# Designing a minibinder against a microbial nuclear transport factor 2 family protein

The target is a nuclear transport factor 2 family protein from an unclassified Microbacterium.

Target sequence: MGSFWRLRGTPGTTVVIAATVGRMMAQGNALLTSARAAEEAMLTPELRRDPKRVRELLHPDFVEVGRSGRRWSRDDIVMALAHEHPLPVVTDEWEAVELAPDLALVTYTITGPGQPSRHSSVWMQSDGRVRLRFHQGTFVAQEDDAAARDTALPIGR

Starting binder sequence: MLSLEELLLIAMYEFANKFAKDLAEYAITGNKKLKKKLAKEFKEFLKENGLNVSDEVIEKGFQRIINYYERQ

Folding the sequences together gives this model.
Amino acid sequence: MGSFWRLRGTPGTTVVIAATVGRMMAQGNALLTSARAAEEAMLTPELRRDPKRVRELLHPDFVEVGRSGRRWSRDDIVMALAHEHPLPVVTDEWEAVELAPDLALVTYTITGPGQPSRHSSVWMQSDGRVRLRFHQGTFVAQEDDAAARDTALPIGR
Amino acid sequence: MLSLEELLLIAMYEFANKFAKDLAEYAITGNKKLKKKLAKEFKEFLKENGLNVSDEVIEKGFQRIINYYERQ
Repeated sequence: MGSFWRLRGTPGTTVVIAATVGRMMAQGNALLTSARAAEEAMLTPELRRDPKRVRELLHPDFVEVGRSGRRWSRDDIVMALAHEHPLPVVTDEWEAVELAPDLALVTYTITGPGQPSRHSSVWMQSDGRVRLRFHQGTFVAQEDDAAARDTALPIGR
Repeated sequence: MLSLEELLLIAMYEFANKFAKDLAEYAITGNKKLKKKLAKEFKEFLKENGLNVSDEVIEKGFQRIINYYERQ
């Protein structure tokens, strides 16, 4: 039996517990920090125009369901991003949670430009690297009806 | 000082906001009549904002907005 299991009056037990918690929190922070940073990078025009880096961040079985409801394969996304000049986006409501070891869910809202949408991404970690396994965006009705009606009226709808 | 490219990007941003509901509806439905209407509106929007650019630049800018709405 190691000294790690002596609870009463043993200074080493307290230090071991604290060190273990510190290590666990650092691992969780590192996964979530990496997944969040990678998601943010994928939204930038600079990364999207670099197909090699995009492939490195996409899991081989990656699938996206776009805001239109269309399904995109990994190859579809690599090809599309290589030929796009995407609009810079504005984001909010970022969250990241560890679903299991080496598995993170990242969620956020794109507030603009245009129709707002909510996004969910599943990132997998292996070999010290995070790879995007799944992404889905969904349009959010704004308030949306009044503002949307005002926006639509100038174009003769 | 804003370059023409920066002014164009700002105008595209504003267009995407102003016509957000119609652009989202096109992205979901693929309605060709709506696409043509939006393309005409984009051209007029650029003119009204003082951006005198070629038809090629207008078409590329419009497609960039469409791609933005369809993907993600």

All structures, and all verdicts on whether binding rises, falls or holds steady, are computed rather than measured.

## 1. Is the variant with Ala24 to Val and Tyr69 to Val worth synthesizing for tighter binding?

No, it is predicted to bind far worse than the starting design, which remains the incumbent, or best design so far. Binder Ala24 (helix 1) and Tyr69 (helix 3) both rest against target Gln115 and Phe139. The tyrosine also touches target Gly114 and hydrogen-bonds to the Gln115 backbone. The variant has no reliable bound structure, and this pair alone cannot show which valine is responsible.

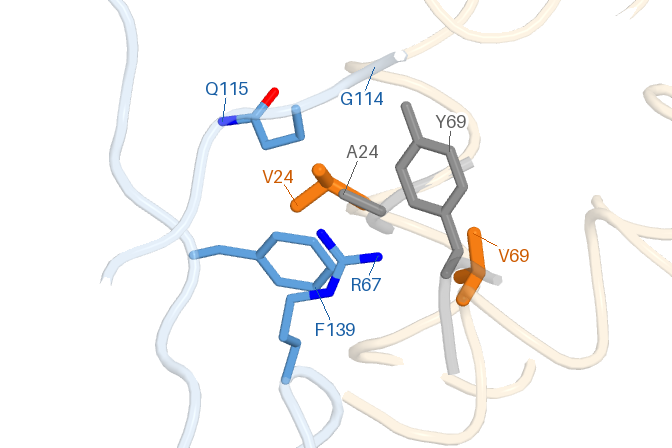
Ala24 to Val and Tyr69 to Val laid onto the earlier pose near target Gln115 and Phe139, with old side chains gray, new ones orange and target residues blue. Here and below, any dashes link polar atoms that lie close in one sampled model; the text counts only contacts that most of the models share.

## 2. Does Tyr69 to Val alone make a better binder than the incumbent?

No, the prediction is a much poorer binder, again without a dependable pose. This replacement is therefore enough to do the damage. Valine branches close to the backbone and is a poor helix former, so it may unsettle the end of helix 3, beside target Gly114, Gln115 and Phe139.

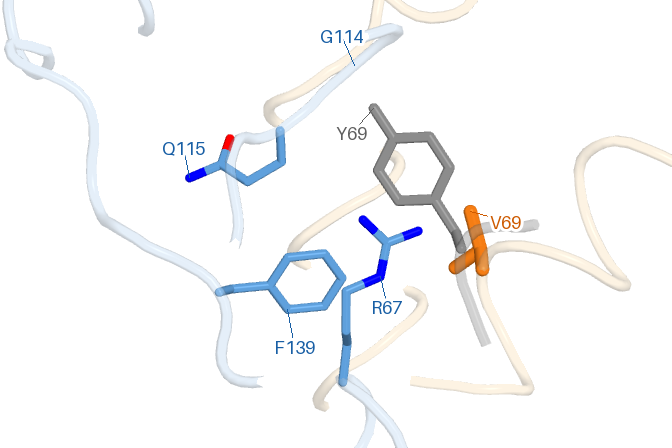
Tyr69 to Val laid onto the earlier pose near target Gly114, Gln115 and Phe139.

## 3. How does Tyr13 to Ile alter recognition of the target?

Predicted recognition improves, and this variant becomes the incumbent. Both side chains reach from helix 1 to target Pro88 and Pro113, so the contacts do not explain the gain. A compact, wholly nonpolar side chain may simply sit better against the proline rings.

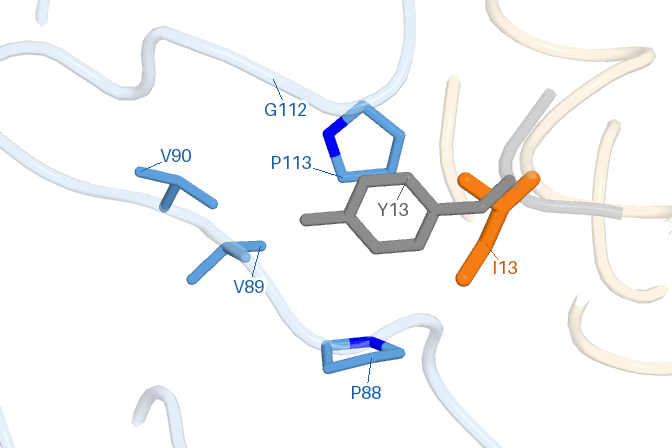
Tyr13 to Ile beside target Pro88 and Pro113.

## 4. Does Ala20 to Leu affect how the binder binds?

It seems to: predicted binding weakens sharply, and the replacement is dropped. Binder Ala20, in helix 1, lies against target Gly114 and Gln115, whereas the leucine variant finds no convincing placement. Its forked, nonpolar side chain may fit poorly so close to a polar loop backbone.

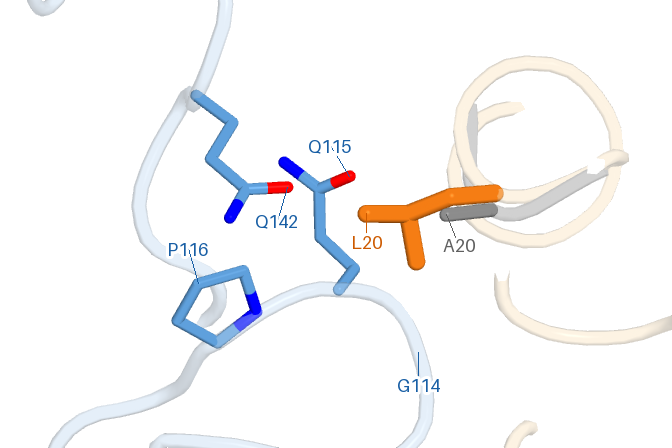
Ala20 to Leu laid onto the earlier pose near target Gly114 and Gln115.

## 5. Do Lys21 to Val and Asn67 to Tyr render the binder less effective?

Yes, it is predicted to be far less effective, and neither is kept. Binder Lys21 (helix 1) only grazes target Gln115 and Glu143, as Asn67 (helix 3) does target Glu84. The variant cannot be placed with confidence, which such faint contacts do not explain. Less polar side chains may be unwelcome beside these acidic residues.

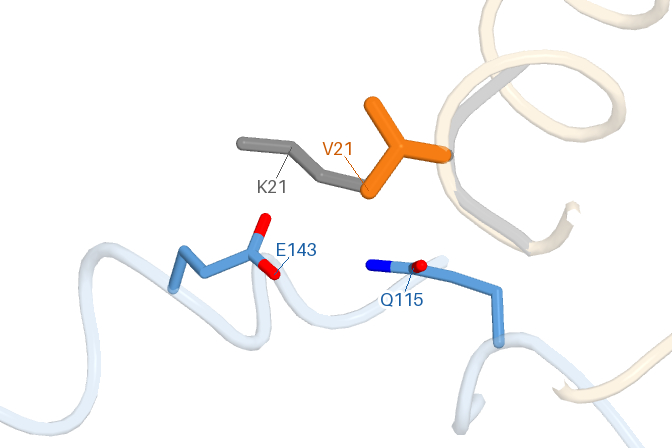
Lys21 to Val laid onto the earlier pose near target Gln115 and Glu143.

## 6. Do Arg64 to Asp and Tyr69 to Gln compromise recognition?

No, predicted recognition improves, and both replacements enter the incumbent. In helix 3, Asp64 still lies against target His85 but lacks the arginine's hydrogen bonds to the His85 and Pro86 backbone. Gln69 gives up the tyrosine's packing, and its backbone bonds to target Arg67.

Nearby, binder Lys60 gains a hydrogen bond to the target His83 backbone, and binder Asn67 to target Glu84, although the binder's tail loses its bonds to target Glu64. The shorter residue at 64 may let the helix settle better against this stretch.

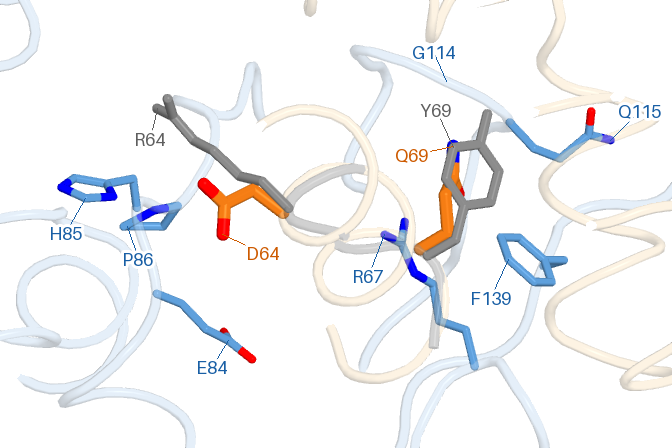
Arg64 to Asp and Tyr69 to Gln with target Arg67, Glu84, His85 and Phe139.

## 7. Is the Ala16 to Leu variant worth making for tighter binding?

Probably not; predicted binding looks unchanged, so the incumbent stays. Binder Ala16, in helix 1, hardly reaches target Leu87, Pro113 and Gly114, while leucine presses against Pro113. Binder Asn67 meanwhile loses its hold on target Glu84, which may cancel the benefit.

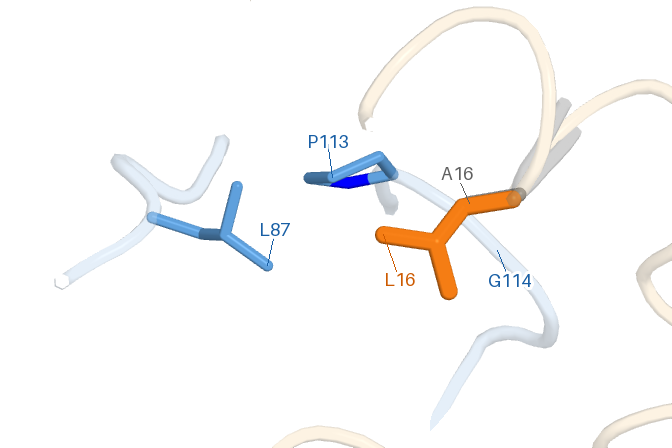
Ala16 to Leu beside target Leu87, Pro113 and Gly114.

## 8. Is the version with Glu70 to Thr and Gln72 to Tyr a better binder?

No, it is predicted to be poorer and is set aside. At the end of helix 3, Thr70 keeps a backbone bond to target Ser68 but loses the glutamate's other links to Arg67 and Ser68. The terminal Tyr72 adds packing on target Leu43, Arg48 and His119 and bonds to Arg48, yet forfeits its backbone bonds to His119 and His135. The extra packing evidently does not make up for the losses, and either replacement could be at fault.

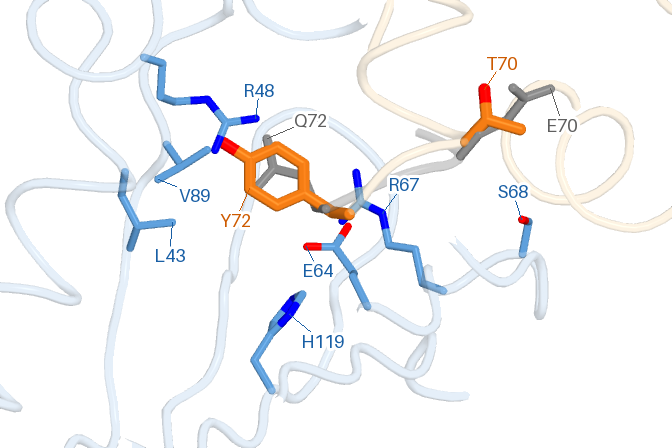
Glu70 to Thr and Gln72 to Tyr with target Leu43, Arg48, Ser68 and His119.

## 9. How do Asp64 to Arg and Tyr68 to Glu alter recognition?

Recognition worsens in the prediction, and both are discarded. Binder Arg64 regains its bonds to the backbone of target His85 and Pro86. Binder Tyr68, in helix 3, nestles among target Leu87, Val89 and Pro113 and bonds to the Pro113 backbone. Glutamate abandons that nonpolar patch, forming a salt bridge with target Arg48 but approaching the like-charged Glu84. Losing the ring is a plausible cost, though the return of arginine may matter too.

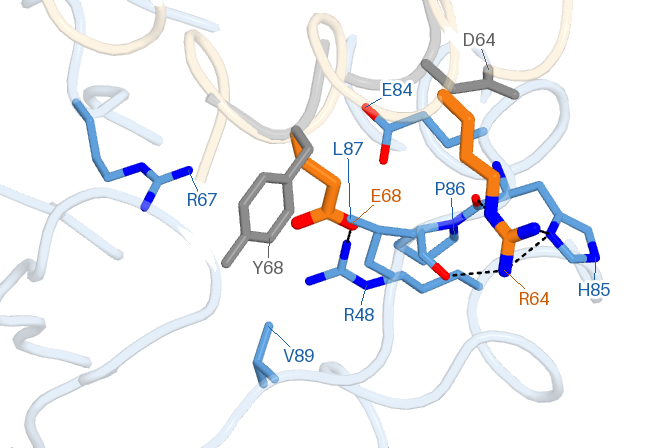
Asp64 to Arg and Tyr68 to Glu with target Arg48, Glu84, His85 and Leu87.

## 10. Is binding affected by Arg71 to Tyr together with Gln72 to Arg?

Apparently so: modelled binding weakens greatly, and the incumbent stands. Binder Arg71, in the tail, lies on target Trp72 and Ile77 and forms a salt bridge with Glu84. Tyrosine packs against target Trp72, Ala80 and Leu81 but cannot supply the charge. The whole binder shifts, and its Arg72 loses the glutamine's contacts and ends up near the positive target Arg48. The lost salt bridge may be what lets the pose move.

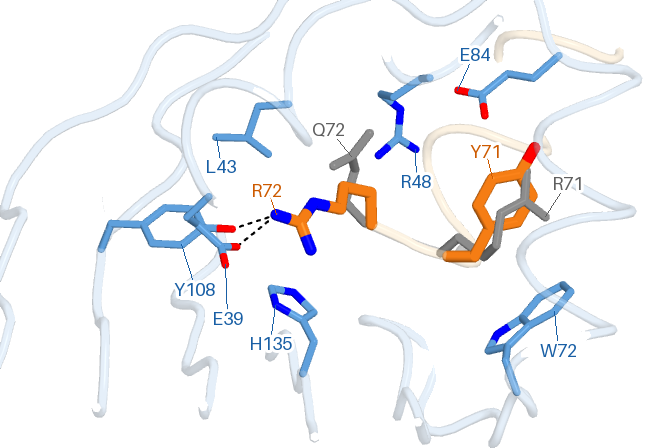
Arg71 to Tyr and Gln72 to Arg with target Arg48, Trp72 and Glu84.

## 11. Do Tyr68 to Glu and Arg71 to Tyr make the binder less effective?

Yes, far less effective by prediction, so neither is retained. No credible complex emerges. The pair removes both the ring that meets target Leu87, Val89 and Pro113 and the charge that pairs with target Glu84, probably leaving this end of the binder poorly anchored.

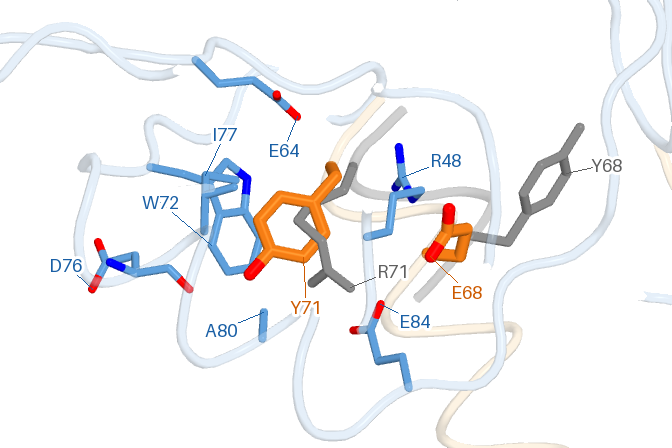
Tyr68 to Glu and Arg71 to Tyr laid onto the earlier pose near target Arg48, Trp72 and Glu84.

## 12. Does Gln69 to Tyr compromise recognition?

No, predicted recognition is essentially unaffected, and the incumbent keeps Gln69. Tyrosine recovers its packing on target Gly114, Gln115 and Phe139, while binder Gln72 trades backbone bonds to target His119 and His135 for bonds to Glu64 and Gly137. Since either residue serves at 69, the gain in variant 6 probably owes more to Asp64.

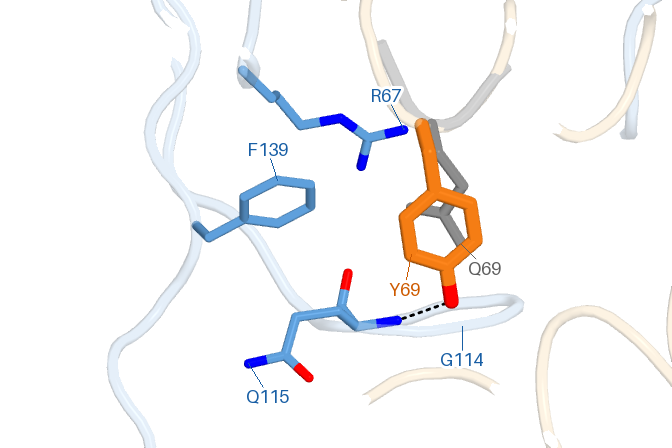
Gln69 to Tyr beside target Arg67, Gln115 and Phe139.

## 13. Would Ala24 to Ser with Tyr68 to Lys be worth synthesizing?

No, this variant is expected to bind far worse and is dropped. Binder Ser24 touches target Gln115 and Phe139 just as alanine does. Lys68 still reaches target Leu87 but loses Val89 and Pro113, including the bond to the Pro113 backbone. The contacts point toward position 68, where a charged chain is a poor substitute for a ring, but serine is not cleared.

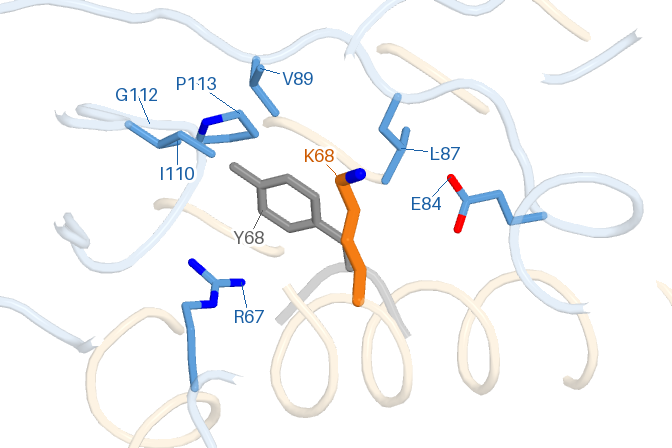
Tyr68 to Lys near target Leu87, Val89 and Pro113.

## 14. Do Ala20 to Glu and Ala27 to Ile give a better binder?

No, the two designs are predicted to be on par, and the incumbent remains. Binder Glu20 keeps the contacts with target Gly114 and Gln115, so size alone seems not to explain the leucine result; a flexible polar chain may be able to turn toward water. Further along helix 1, Ile27 adds target Arg67 and Ser68 to the alanine's contact with Phe139, without net benefit.

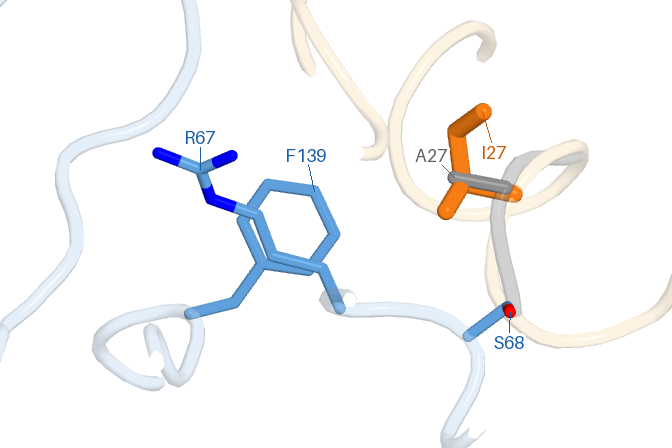
Ala27 to Ile beside target Arg67, Ser68 and Phe139.

## 15. How do Ala16 to Leu and Arg71 to Gln change recognition?

Predicted recognition worsens drastically, with no trustworthy pose, and the pair is rejected. Leu16 alone is neutral in variant 7, so suspicion falls on Gln71. Shorter than arginine and uncharged, it cannot form the salt bridge with target Glu84 and may cover target Trp72 and Ile77 less well.

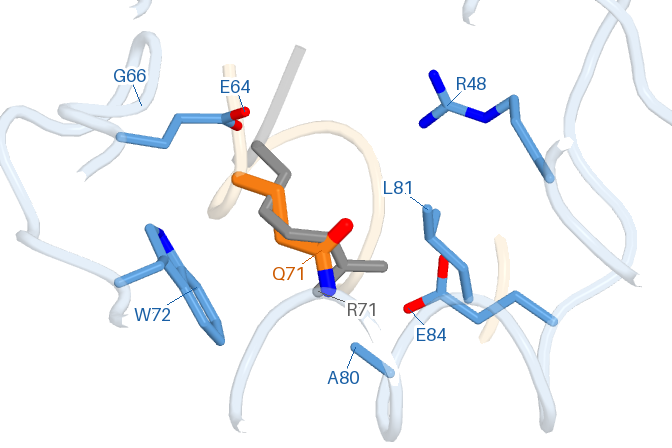
Arg71 to Gln laid onto the earlier pose near target Trp72 and Glu84.

## 16. Does Ile28 to Gln have any effect on binding?

It does not appear to in the prediction, so Ile28 stays. Both side chains reach from helix 1 to target Phe139, suggesting that this contact does not need a strictly nonpolar partner.

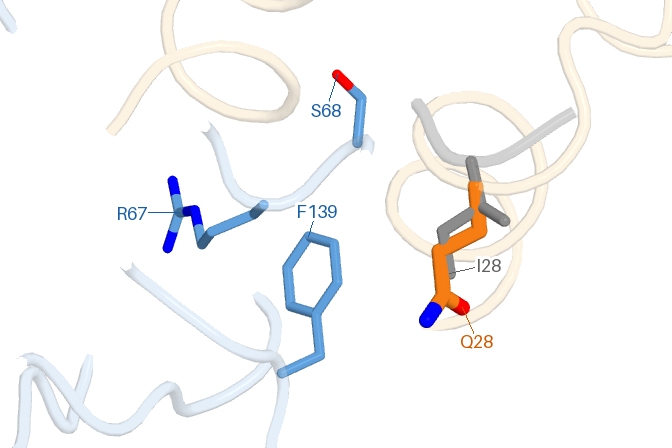
Ile28 to Gln beside target Phe139.

## 17. Do Leu9 to Ala and Gln72 to Arg leave the binder less effective?

No, it is predicted to be about equally effective, and the incumbent holds. Trimming binder Leu9, in helix 1, removes its contact with target Pro88. With Arg71 still present, binder Arg72 now forms salt bridges with target Glu39 and Glu64 and bonds to His135. A loss and a gain may cancel, or both may be minor.

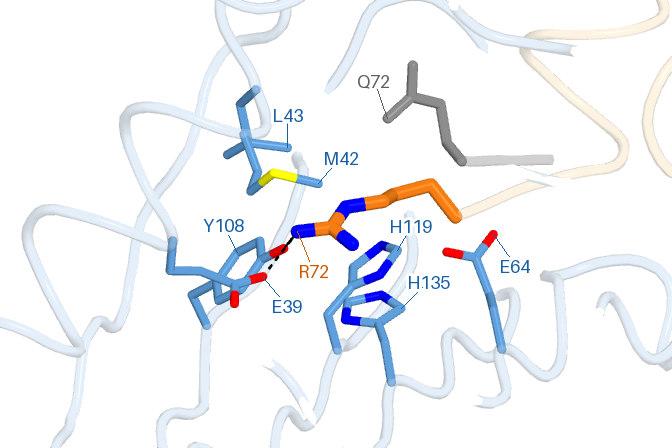
Gln72 to Arg with target Glu39, Glu64 and His135.

## 18. Is recognition compromised by Gln69 to Asp and Arg71 to Lys?

Yes, severely so in the prediction, and neither is carried forward. No bound arrangement is reliable. Lysine keeps the charge that pairs with target Glu84 but lacks arginine's broad, flat tip, which may matter beside target Trp72. Aspartate, a weak helix former, could also disturb the backbone bond from binder position 69 to target Arg67.

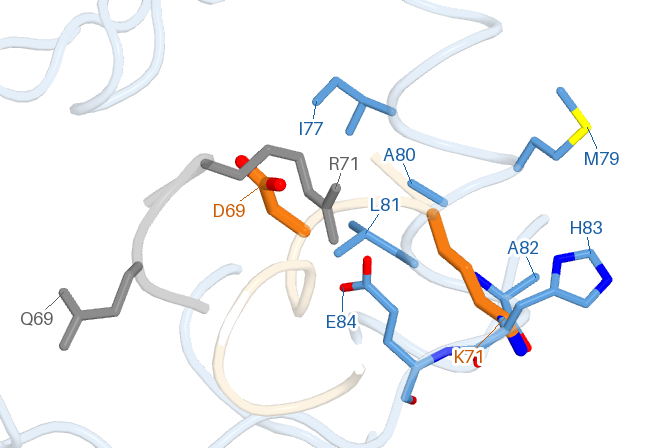
Gln69 to Asp and Arg71 to Lys laid onto the earlier pose near target Ile77, Ala80 and Glu84.

## 19. Is the variant with Ala16 to Val and Ala24 to Val worth synthesizing?

Yes, likely so: it is predicted to bind better and becomes the incumbent. Binder Val16 packs against target Pro113, which alanine scarcely reaches, and Val24 keeps the contacts with target Gln115 and Phe139. Binder Glu70 gains side-chain bonds to target Ser68 and Trp72, while binder Ala27 and Ile28 leave Phe139. Modest added bulk may seat helix 1 more snugly, but neither valine can be credited separately.

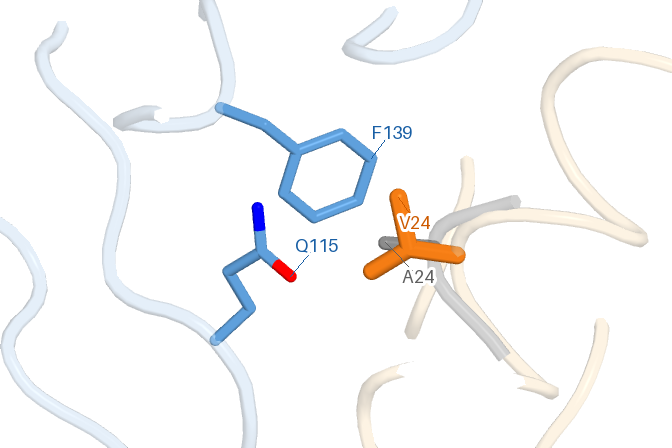
Ala24 to Val beside target Gln115 and Phe139.

## What does this target want from a binder?

The best design is variant 19, which carries Tyr13 to Ile, Ala16 to Val, Ala24 to Val, Arg64 to Asp and Tyr69 to Gln. It is predicted to bind far better than the starting design, through a confidently modelled interface.

Final binder sequence: MLSLEELLLIAMIEFVNKFAKDLVEYAITGNKKLKKKLAKEFKEFLKENGLNVSDEVIEKGFQDIINYQERQ

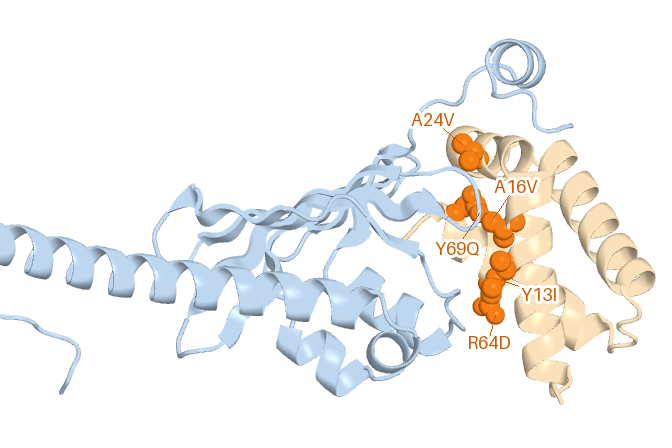
The final complex, with the target pale blue, the binder pale orange and side chains that differ from the start as orange spheres.

Along binder helix 1, the predictions favor compact nonpolar side chains: Ile13 against target Pro88 and Pro113, and the pairing of Val16 on Pro113 with Val24 on Gln115 and Phe139. Binder Asn17 bonds to the target Gly114 backbone throughout the comparison of first and final designs, though it is never varied. Positions 27 and 28 appear more forgiving.

In helix 3 and the tail, they favor Asp64 beside target His85, with polar Lys60 and Asn67 bonding to the His83 to Glu84 and His85 stretch. They also favor keeping the Tyr68 ring on target Leu87, Val89 and Pro113, and Arg71 across target Trp72, Ile77 and Glu84. Every variant that replaces either of these fares worse, although each also carries a second replacement. Position 69 accepts glutamine or tyrosine.

The predictions argue against leucine at 20, valine at 69, a charge at 68 and anything tried in place of Arg71, even lysine. They also suggest caution over added contacts, which can come at the price of hydrogen bonds elsewhere.